How does a small antibody domain hold a surface that is largely greasy, yet also carries a lysine, exposed loop backbone and a proline at the end of a helix? The target is CTA2 subfamily 1 protein from Sebaldella, and the binder is a nanobody. No binding measurement supports anything below: structures and outcomes alike are computed.

The target's sequence: MLENIKSKKITGKKIRTNNNKIDEIISLWKEVPTLGLSGDIYAVYYNYESDFNGDFDFLIGSENSALKDFADIKEGKYMIWTADSQDAVGSAWQKIWNTELDRAYESDFEVYSQDGSIKIFIGIK

The nanobody that serves as the first template: QVKLEESGGGSVQAGGSLRLSCAASGHTSPLSIIGWFRQVPGKEREGVARILKFVDDPWYADSVRDRFTISQDNAKNTVYLQMNSLKLEDTAIYYCTLDRRVTSWEPSPDAVWGQGTQVTVSS

This is the structural model for those sequences.
């Protein structure tokens, strides 16, 4: 589903990583209960070196945390996938990588809402 | 709504083993903390073991570390508590919990609780 999204600042903890270093991404997720986040949880992919094959910054955070690292979700058009389970998140990313999308590679993000819903937002040109 | 159903409780002699199960039904988030609390009547509930489901990362209370193991089967949406080397002080009602608010290991006001299953350890 295609939507226009307003810009948003997310504060949290950031790492520099890539899609071949899944252990680093998992390690950051393990820290979530200790980060002092509140409300919806955001996982943001930004500052891409190139495309999904290159390095990027990865941040897990919330809209109002006291943490110092931040990610700016860019205003623009996003393609949205909804996931109802953990397996669906992985499946959605597989579909995204195998779909010919005109990706902007500015900011992409996942929102883990307090009601249990999960959405994946992919920026497009 | 998420519903939790515990099973596997019962009576066992000290030194024995039991395996508790917690089956979740309804919409569950992969970013959830699910686990076990226990309560002796007249005392406050205490945490036993919990797991951050998304990354399969367990936590254990000191009193049960190395004796109890929490695990999950995502295909069955079920969490297990293997309880080994049981002691008299492990006698309690064991409650399964699920919390979509993963911002603390402490349960939120919105956490879902099962009905409880009795574990009785005798000498």
């Amino acid at each position: 589903m295609l939507e226009n999204i307003k810009s948003k600042k997310i504060t949290g903890k950031k790492i520099r990583t890539n899609n071949n270093k899944i252990d680093e991404i998992i390690s950051l997720w393990k820290e979530v209960p200790t980060l002092g986040l509140s409300g919806d949880i955001y996982a943001v992919y930004y500052n891409y070196e190139s495309d999904f094959n290159g390095d990027f910054d990865f941040l897990i955070g919330s809209e109002n945390s006291a943490l110092k690292d931040f990610a700016d979700i860019k205003e623009g058009k996003y393609m949205i996938w909804t996931a109802d389970s953990q397996d669906a998140v992985g499946s959605a990313w597989q579909k995204i990588w195998n779909t010919e999308l005109d990706r902007a590679y500015e900011s992409d993000f996942e929102v883990y809402s307090q009601d249990g819903s999960i959405k994946i937002f992919i920026g497009i040109k | 709504q998420v519903k939790l159903e515990e099973s596997g409780g019962g009576s066992v002699q000290a030194g024995g083993s039991l395996r508790l199960s917690c089956a979740a039904s309804g919409h569950t988030s992969p970013l959830s903390i699910i686990g076990w609390f226990r309560q002796v009547p007249g005392k406050e509930r205490e945490g036993v073991a919990r797991i951050l489901k998304f990354v399969d990362d367990p936590w254990y209370a000191d009193s049960v570390r190395d004796r109890f193991t929490i695990s999950q089967d995502n295909a069955k949406n079920t969490v297990y508590l293997q309880m080994n080397s049981l002691k008299l002080e492990d006698t309690a009602i064991y409650y399964c919990t699920l919390d979509r608010r993963v911002t603390s290991w402490e349960p939120s006001p919105d956490a879902v609780w099962g009905q409880g299953t009795q574990v009785t350890v005798s000498s």

Residues are numbered sequentially along each chain, not by an antibody scheme.

On the target, Ile26, Trp29, Lys30, Val32 and Pro33 lie on helices, Ile41, Tyr112 and Ile118 on strands, and Gly36 to Ser38, Asp84, Ser85 and Asp115 in loops. The nanobody meets this surface mainly with its first two binding loops, CDR1 and CDR2, and adds a few contacts from CDR3. The problem is to match each side chain to its patch.

Consider the mutation Phe54Leu in CDR2. In the template, the binder's Phe54 lies against the target's Trp29 and Gln86, and its backbone hydrogen-bonds to Gln86. Does the mutation hurt or help predicted binding to the target?

Result: Neither, by prediction; the mutant ranks level and the template is kept. Leu54 still covers Trp29 and keeps the backbone hydrogen bond, but loses its packing on Gln86. His27 also loses its packing on Gly116. Probably a greasy side chain of this size is enough here.

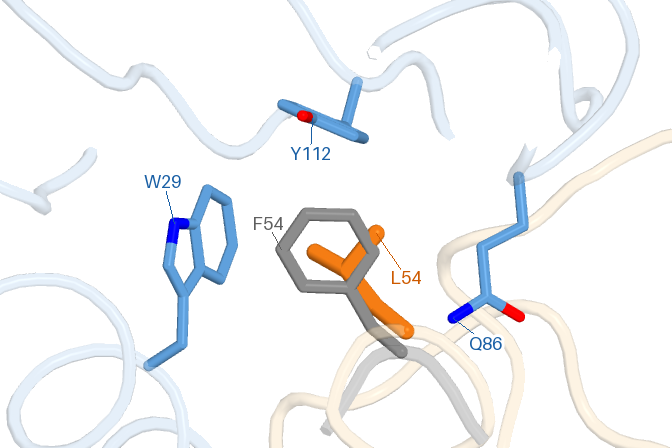
Close-up of Phe54Leu with the target's Trp29, Gln86 and Tyr112; the old side chain is gray, the new one orange and the target's residues blue. Dashes in these pictures mark polar contacts in a single prediction; only those that persist from model to model count as bonds in the text.

The same Phe54, with the same contacts to Trp29 and Gln86, now becomes an acid: Phe54Glu. For a short report, what is the expected effect on binding?

Result: Expected to diminish binding, and by a large margin; the template stands. The model finds no reliable placement for Glu54, so no new contacts can be read. A likely reason is that a charged side chain is a poor replacement for an aromatic ring beside Trp29.

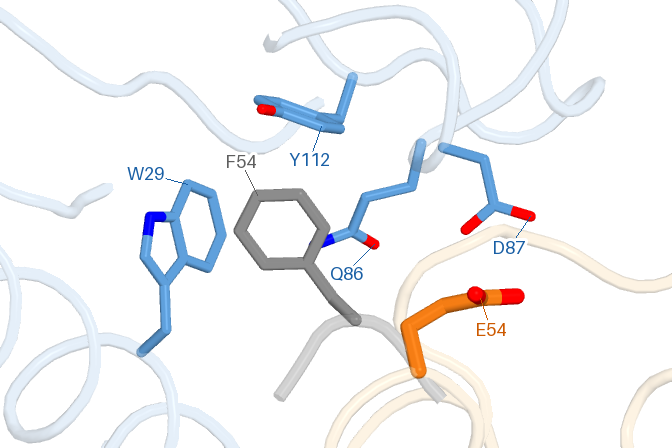
Close-up of Phe54Glu with the target's Trp29, Gln86, Asp87 and Tyr112.

Next comes Phe54Thr, which replaces the ring on Trp29 and Gln86 with a small, polar side chain. Tell me plainly: is it predicted to help or harm binding?

Result: It harms, with a large predicted loss, and the template is unchanged. The position of Thr54 is too uncertain to assign contacts. Threonine is both smaller and more polar than phenylalanine, so it probably offers too little greasy surface.

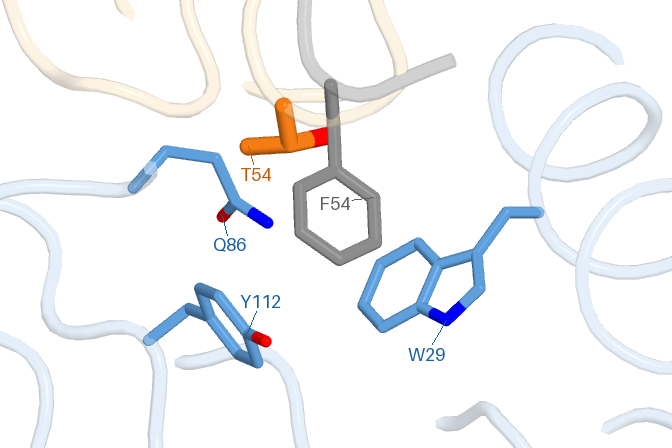
Close-up of Phe54Thr with the target's Trp29, Gln86 and Tyr112.

A double mutant carries Ser29Gly in CDR1 and Phe54Tyr in CDR2. Ser29 rests on the target's Gly116, while Phe54 makes the contacts already described. Weaker or stronger, by prediction?

Result: Weaker, by a large margin; neither mutation is adopted. Neither new residue is placed with confidence. Tyrosine keeps the ring but adds a polar hydroxyl, which may be unwelcome here. Because glycine arrives at the same time, the blame cannot be assigned.

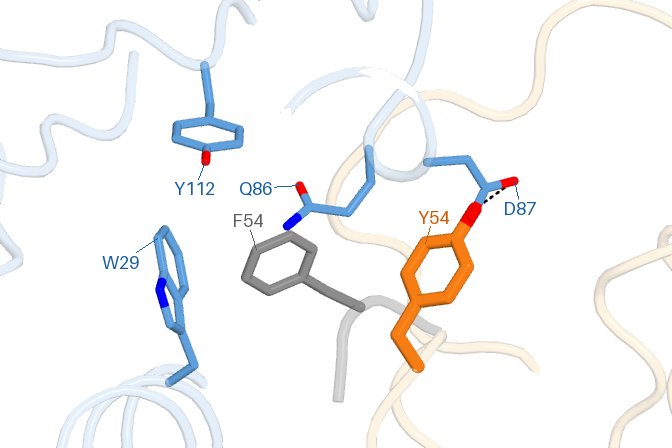
Close-up of Phe54Tyr, from the double mutant, with the target's Trp29, Gln86, Asp87 and Tyr112.

Now take Leu52Lys, also in CDR2. Leu52 packs against the target's Pro33. Can this mutant be ordered without worrying about predicted binding?

Result: No, binding likely drops, and heavily; Leu52 remains in the template. No dependable pose emerges for Lys52. The plain inference is that a positively charged side chain is a poor exchange for a greasy one against proline.

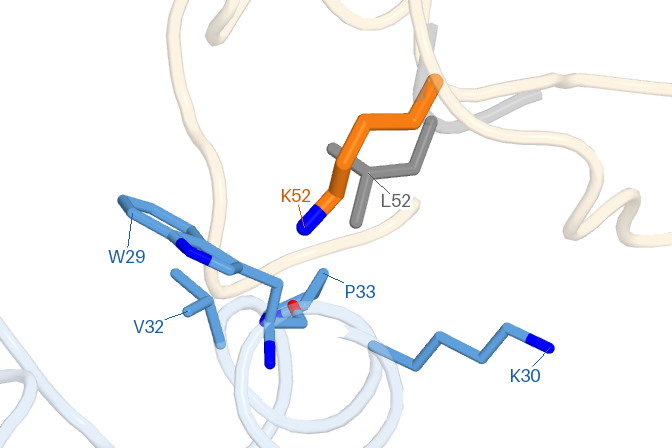
Leu52Lys, laid onto the earlier design's pose, with the target's Trp29, Lys30, Val32 and Pro33.

At the same position, Leu52Phe puts an aromatic ring where leucine touches Pro33. Is this mutant predicted to be a stronger binder than the template?

Result: Yes, stronger, and by a large margin; Leu52Phe enters the template. Phe52 reaches both Trp29 and Pro33, and the neighboring Phe54 gains contact with Tyr112. In exchange, His27 and Ser29 lose their packing on Gly116, and Pro30 loses Gln86. The larger aromatic surface probably outweighs those losses.

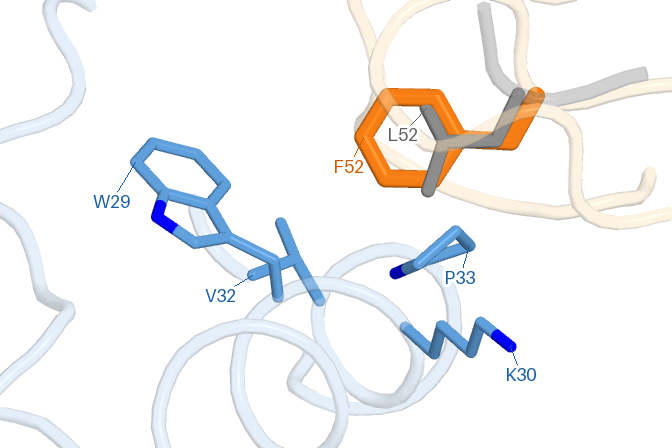
Close-up of Leu52Phe with the target's Trp29, Lys30, Val32 and Pro33.

With Phe52 in place, consider Val55Ile together with Ser104Ala. Val55, in CDR2, packs on the target's Ile26, Trp29 and Lys30; Ser104, in CDR3, only grazes Pro33. Is the pair predicted to hurt or help binding?

Result: It hurts, with a large predicted loss, so Val55 and Ser104 stay. Ile55 keeps Trp29 and Lys30 but loses Ile26, and Ala104 grazes Pro33 as before. The lost contact could matter, though it looks small for so large a drop, and the pair does not separate the two effects.

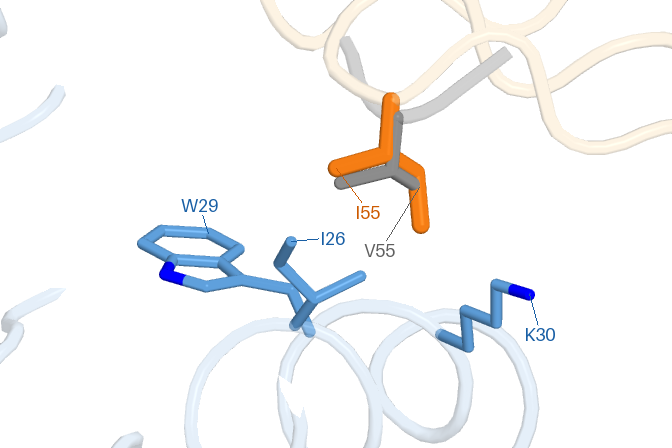
Close-up of Val55Ile with the target's Ile26, Trp29 and Lys30.

Another pair is Leu31Phe in CDR1 with Phe52Val in CDR2. Leu31 packs on the target's Trp29, Ile41 and Tyr112, and Phe52 on Trp29 and Pro33. What is the expected effect on binding, in brief?

Result: Expected to diminish binding, by a large margin; the template keeps Leu31 and Phe52. Neither replacement has a trustworthy position. Valine gives up the aromatic bulk at position 52, which may contribute, but a larger residue at position 31 could be at fault too.

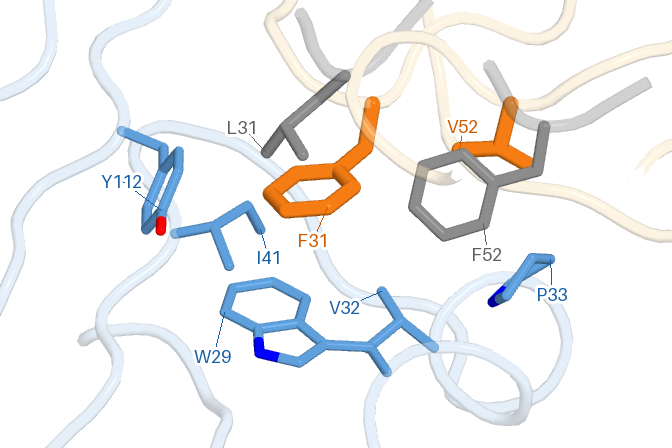
Close-up of Leu31Phe and Phe52Val with the target's Trp29, Val32, Pro33, Ile41 and Tyr112.

Pro30Leu and Val102Met come together. Pro30, in CDR1, touches the target's Asp84, Ser85, Gly116 and Ile118; Val102, in CDR3, has only marginal contact with Val32 and Pro33. Tell me plainly, does the pair help or harm predicted binding?

Result: It harms, a clear though not extreme loss, and the template does not change. Leu30 retains only Ser85, while Met102 gains a backbone-to-backbone hydrogen bond with Pro33. The contacts lost around Pro30 may outweigh that gain, but neither mutation is tested alone.

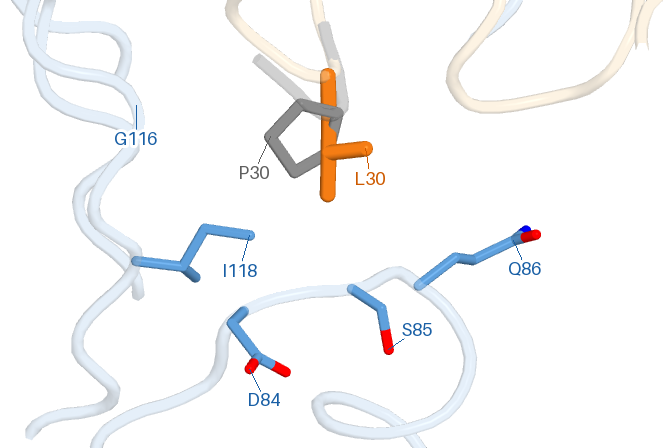
Close-up of Pro30Leu with the target's Asp84, Ser85, Gln86, Gly116 and Ile118.

Leu31Gly removes the side chain that sits among the target's Trp29, Ile41 and Tyr112. Weaker or stronger, by prediction?

Result: Weaker, by a large margin; Leu31 stays. The model cannot settle on a position for Gly31. Here a single mutation carries the whole loss, and the probable reason is simple: glycine has no side chain to cover those greasy residues.

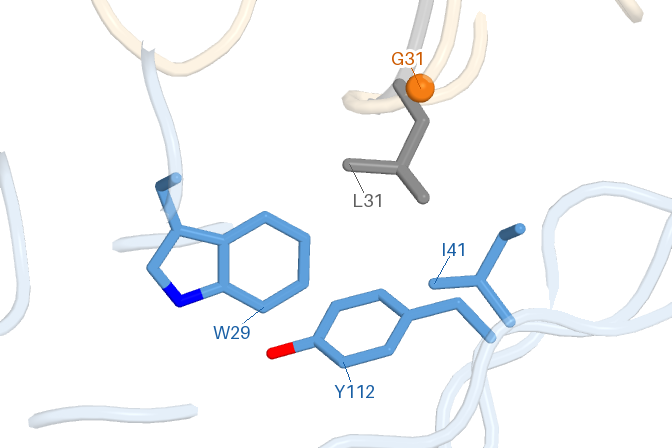
Leu31Gly, laid onto the earlier design's pose, with the target's Trp29, Ile41 and Tyr112.

Ile33Val is a gentler trim in CDR1, where Ile33 packs on the target's Pro33. Can it be ordered without fear of losing predicted binding?

Result: Yes, binding should hold steady; with no gain, the template keeps Ile33. Val33 shows no lasting contact with the target, yet the ranking barely moves. Valine is still greasy and only slightly smaller, which may be why the change is tolerated.

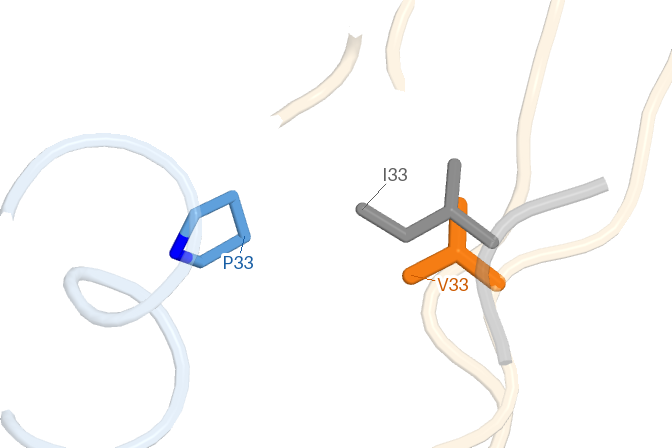
Close-up of Ile33Val with the target's Pro33.

Asp57Tyr in CDR2 is paired with Ser104Lys in CDR3. Asp57 packs on the target's Lys30, an acid beside a base, and Ser104 just reaches Pro33. Is this mutant predicted to be stronger than the template?

Result: No, equivalent; neither mutation is carried forward. Tyr57 still packs on Lys30, and Lys104 has the same faint contact with Pro33. The pair suggests that an opposite charge facing Lys30 is not essential, unless Ser104Lys hides a cost.

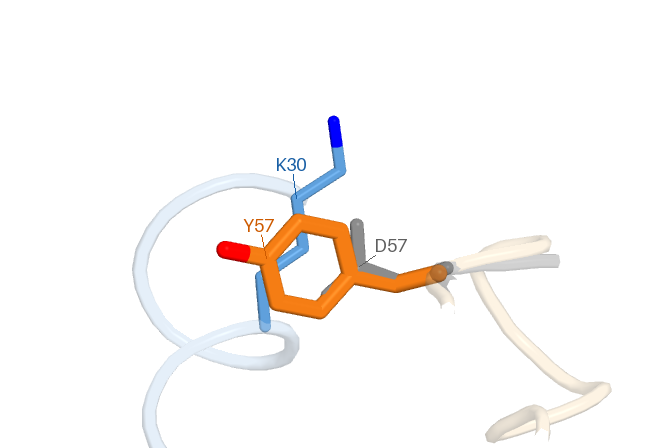
Close-up of Asp57Tyr with the target's Lys30.

Back at position 33, Ile33Gly strips away the whole side chain that packs on the target's Pro33. Does it hurt or help predicted binding?

Result: It hurts, with a large predicted loss, and Ile33 remains. Gly33 has no well-defined pose. Since valine is tolerated here and glycine is not, some greasy bulk seems to be needed, even if its exact shape is not.

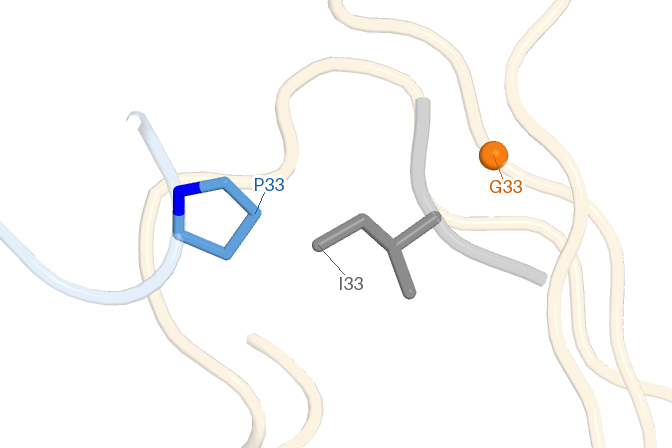
Close-up of Ile33Gly with the target's Pro33.

Phe52Pro replaces the ring that covers the target's Trp29 and Pro33. What effect on binding should a report expect?

Result: Expected to diminish binding, by a large margin; Phe52 is retained. Pro52 cannot be placed reliably. Proline is smaller and not aromatic, so it probably cannot supply the surface that phenylalanine does.

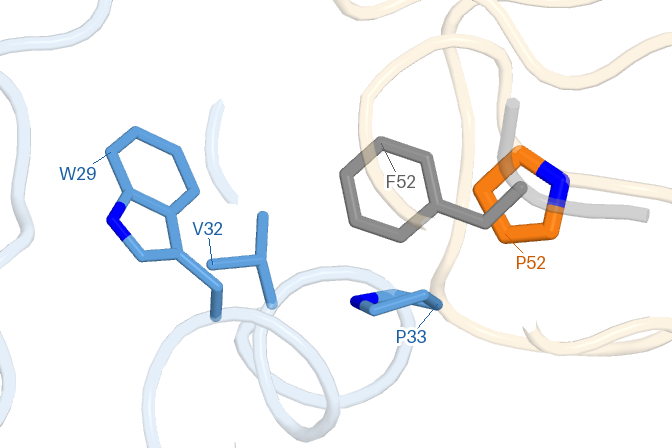
Close-up of Phe52Pro with the target's Trp29, Val32 and Pro33.

Phe52Val returns, this time with Trp105Tyr in CDR3. Phe52 packs on Trp29 and Pro33, and the binder's Trp105 also packs on Pro33. Plainly, does the pair help or harm predicted binding?

Result: It harms, again by a large margin, and the template stands. Neither Val52 nor Tyr105 has a dependable position. Val52 has now appeared in two poor pairs, which fits a need for aromatic bulk, but it has not been tried alone, and Trp105Tyr may share the blame.

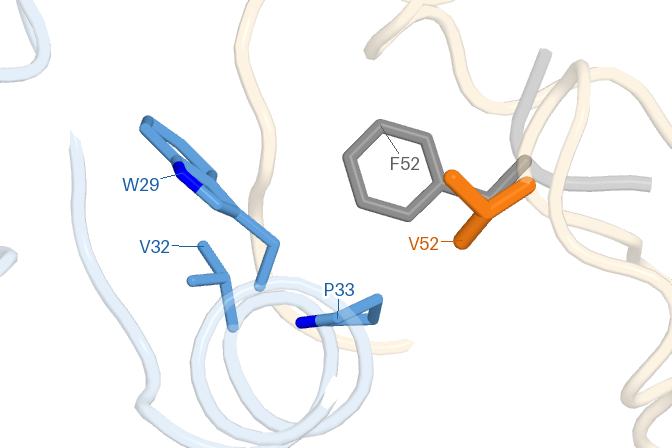
Close-up of Phe52Val, from the double mutant, with the target's Trp29, Val32 and Pro33.

Phe54Leu also returns, now beside Phe52 and joined by Ser104Thr. In this template Phe54 packs on the target's Trp29, Gln86 and Tyr112, with its backbone hydrogen bond to Gln86; Ser104 skims Pro33. Weaker or stronger, by prediction?

Result: Weaker, by a large margin; both original residues stay. Leu54 keeps Trp29 and Gln86 but loses Tyr112 and the hydrogen bond, while Thr104 gains a backbone-to-backbone hydrogen bond with Pro33. Leucine was neutral in the first template, so either the new surroundings or Ser104Thr could explain the difference.

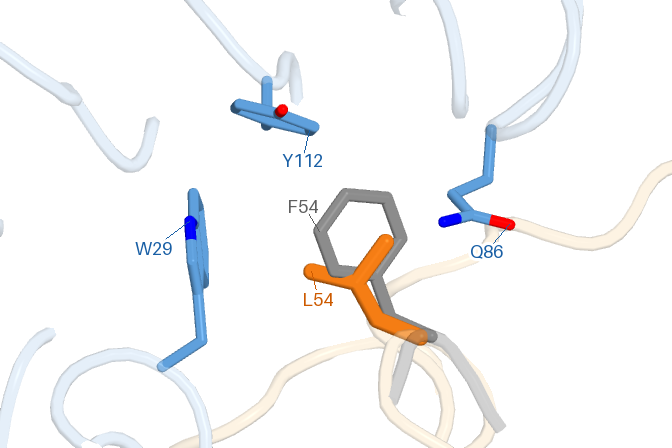
Close-up of Phe54Leu with the target's Trp29, Gln86 and Tyr112.

Lys53Arg and Asp57Ala are neighbors in CDR2. Lys53 has no lasting contact with the target, and Asp57 packs on Lys30. Can the pair be ordered without worrying about predicted binding?

Result: Yes, binding should improve, clearly though not dramatically; both mutations join Phe52 in the template. Arg53 brushes Gln86, and Ala57 still packs on Lys30. These small changes do not really explain the gain, and it cannot be divided between the two.

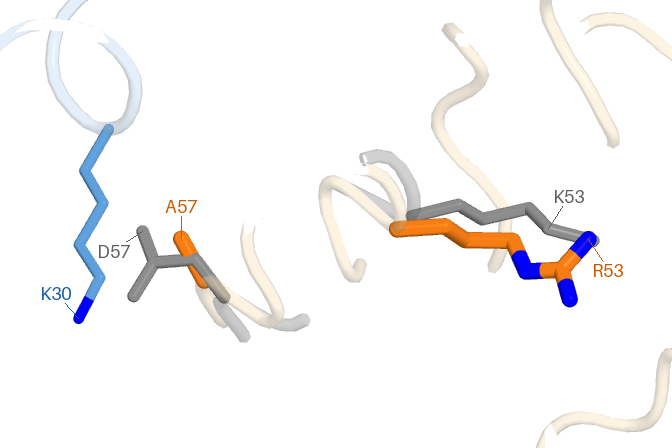
Close-up of Asp57Ala and Lys53Arg with the target's Lys30.

Finally, Ile33Thr is combined with Arg53Asn. Ile33 packs on the target's Pro33, and Arg53 makes slight contact with Gln86. Is this mutant predicted to be stronger than the template?

Result: No, weaker, by a clear margin; Ile33 and Arg53 stay. Neither Thr33 nor Asn53 keeps a steady contact. Val33 also lacked one without a penalty, so lost contact alone is not a full answer. Threonine's polarity may matter, but Arg53Asn may contribute.

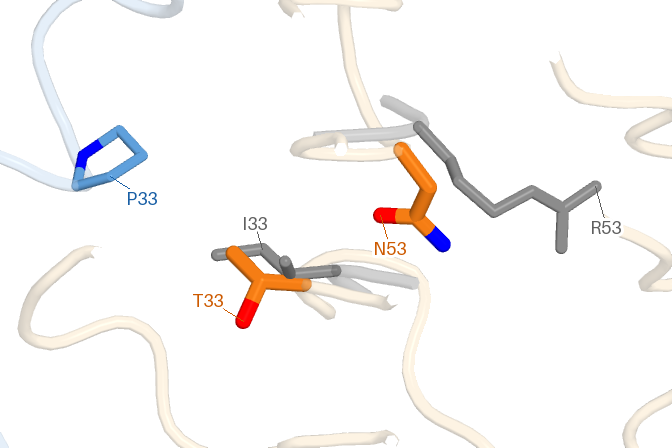
Close-up of Ile33Thr and Arg53Asn with the target's Pro33.

The best design overall carries Leu52Phe, Lys53Arg and Asp57Ala, and is predicted to bind far better than the starting nanobody, with moderate confidence in its interface: QVKLEESGGGSVQAGGSLRLSCAASGHTSPLSIIGWFRQVPGKEREGVARIFRFVDAPWYADSVRDRFTISQDNAKNTVYLQMNSLKLEDTAIYYCTLDRRVTSWEPSPDAVWGQGTQVTVSS

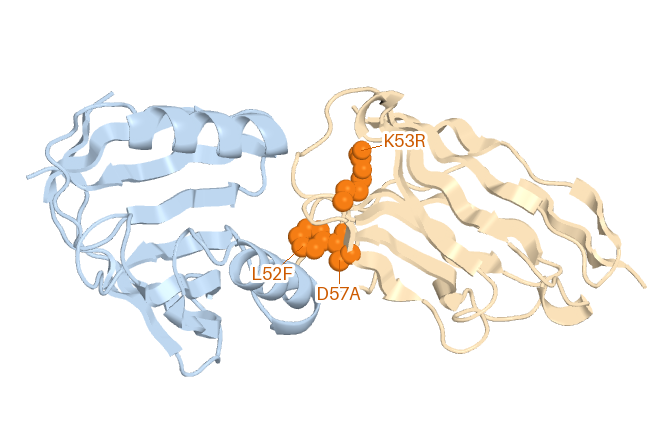
The whole final complex, with the target pale blue, the binder pale orange, and the side chains that differ from the start shown as orange spheres.

What does this target want from a binder? The predictions favor a greasy center built from CDR1 and CDR2. Position 52 should carry phenylalanine, against Trp29 and Pro33: leucine is weaker, lysine and proline fail outright, and valine fails in both of its pairs. Position 54 also favors phenylalanine, near Trp29, Gln86 and Tyr112. Leucine matches it in the first template but not in a later pair; glutamate and threonine are poor, and tyrosine is doubtful because it came with Ser29Gly.

Position 31 needs a greasy side chain, since glycine fails, and leucine is the safest choice because phenylalanine was tried only in a losing pair. Position 33 accepts isoleucine or valine but not glycine, and threonine is suspect. Position 57, beside Lys30, does not appear to need an acid; alanine belongs to the best design, though its own share of the gain is unknown.

Keeping Pro30, Val55 and Trp105 is prudent, as changes there appeared only in losing pairs. Above all, the predictions advise against putting charge or losing bulk where the binder covers Trp29 and Pro33.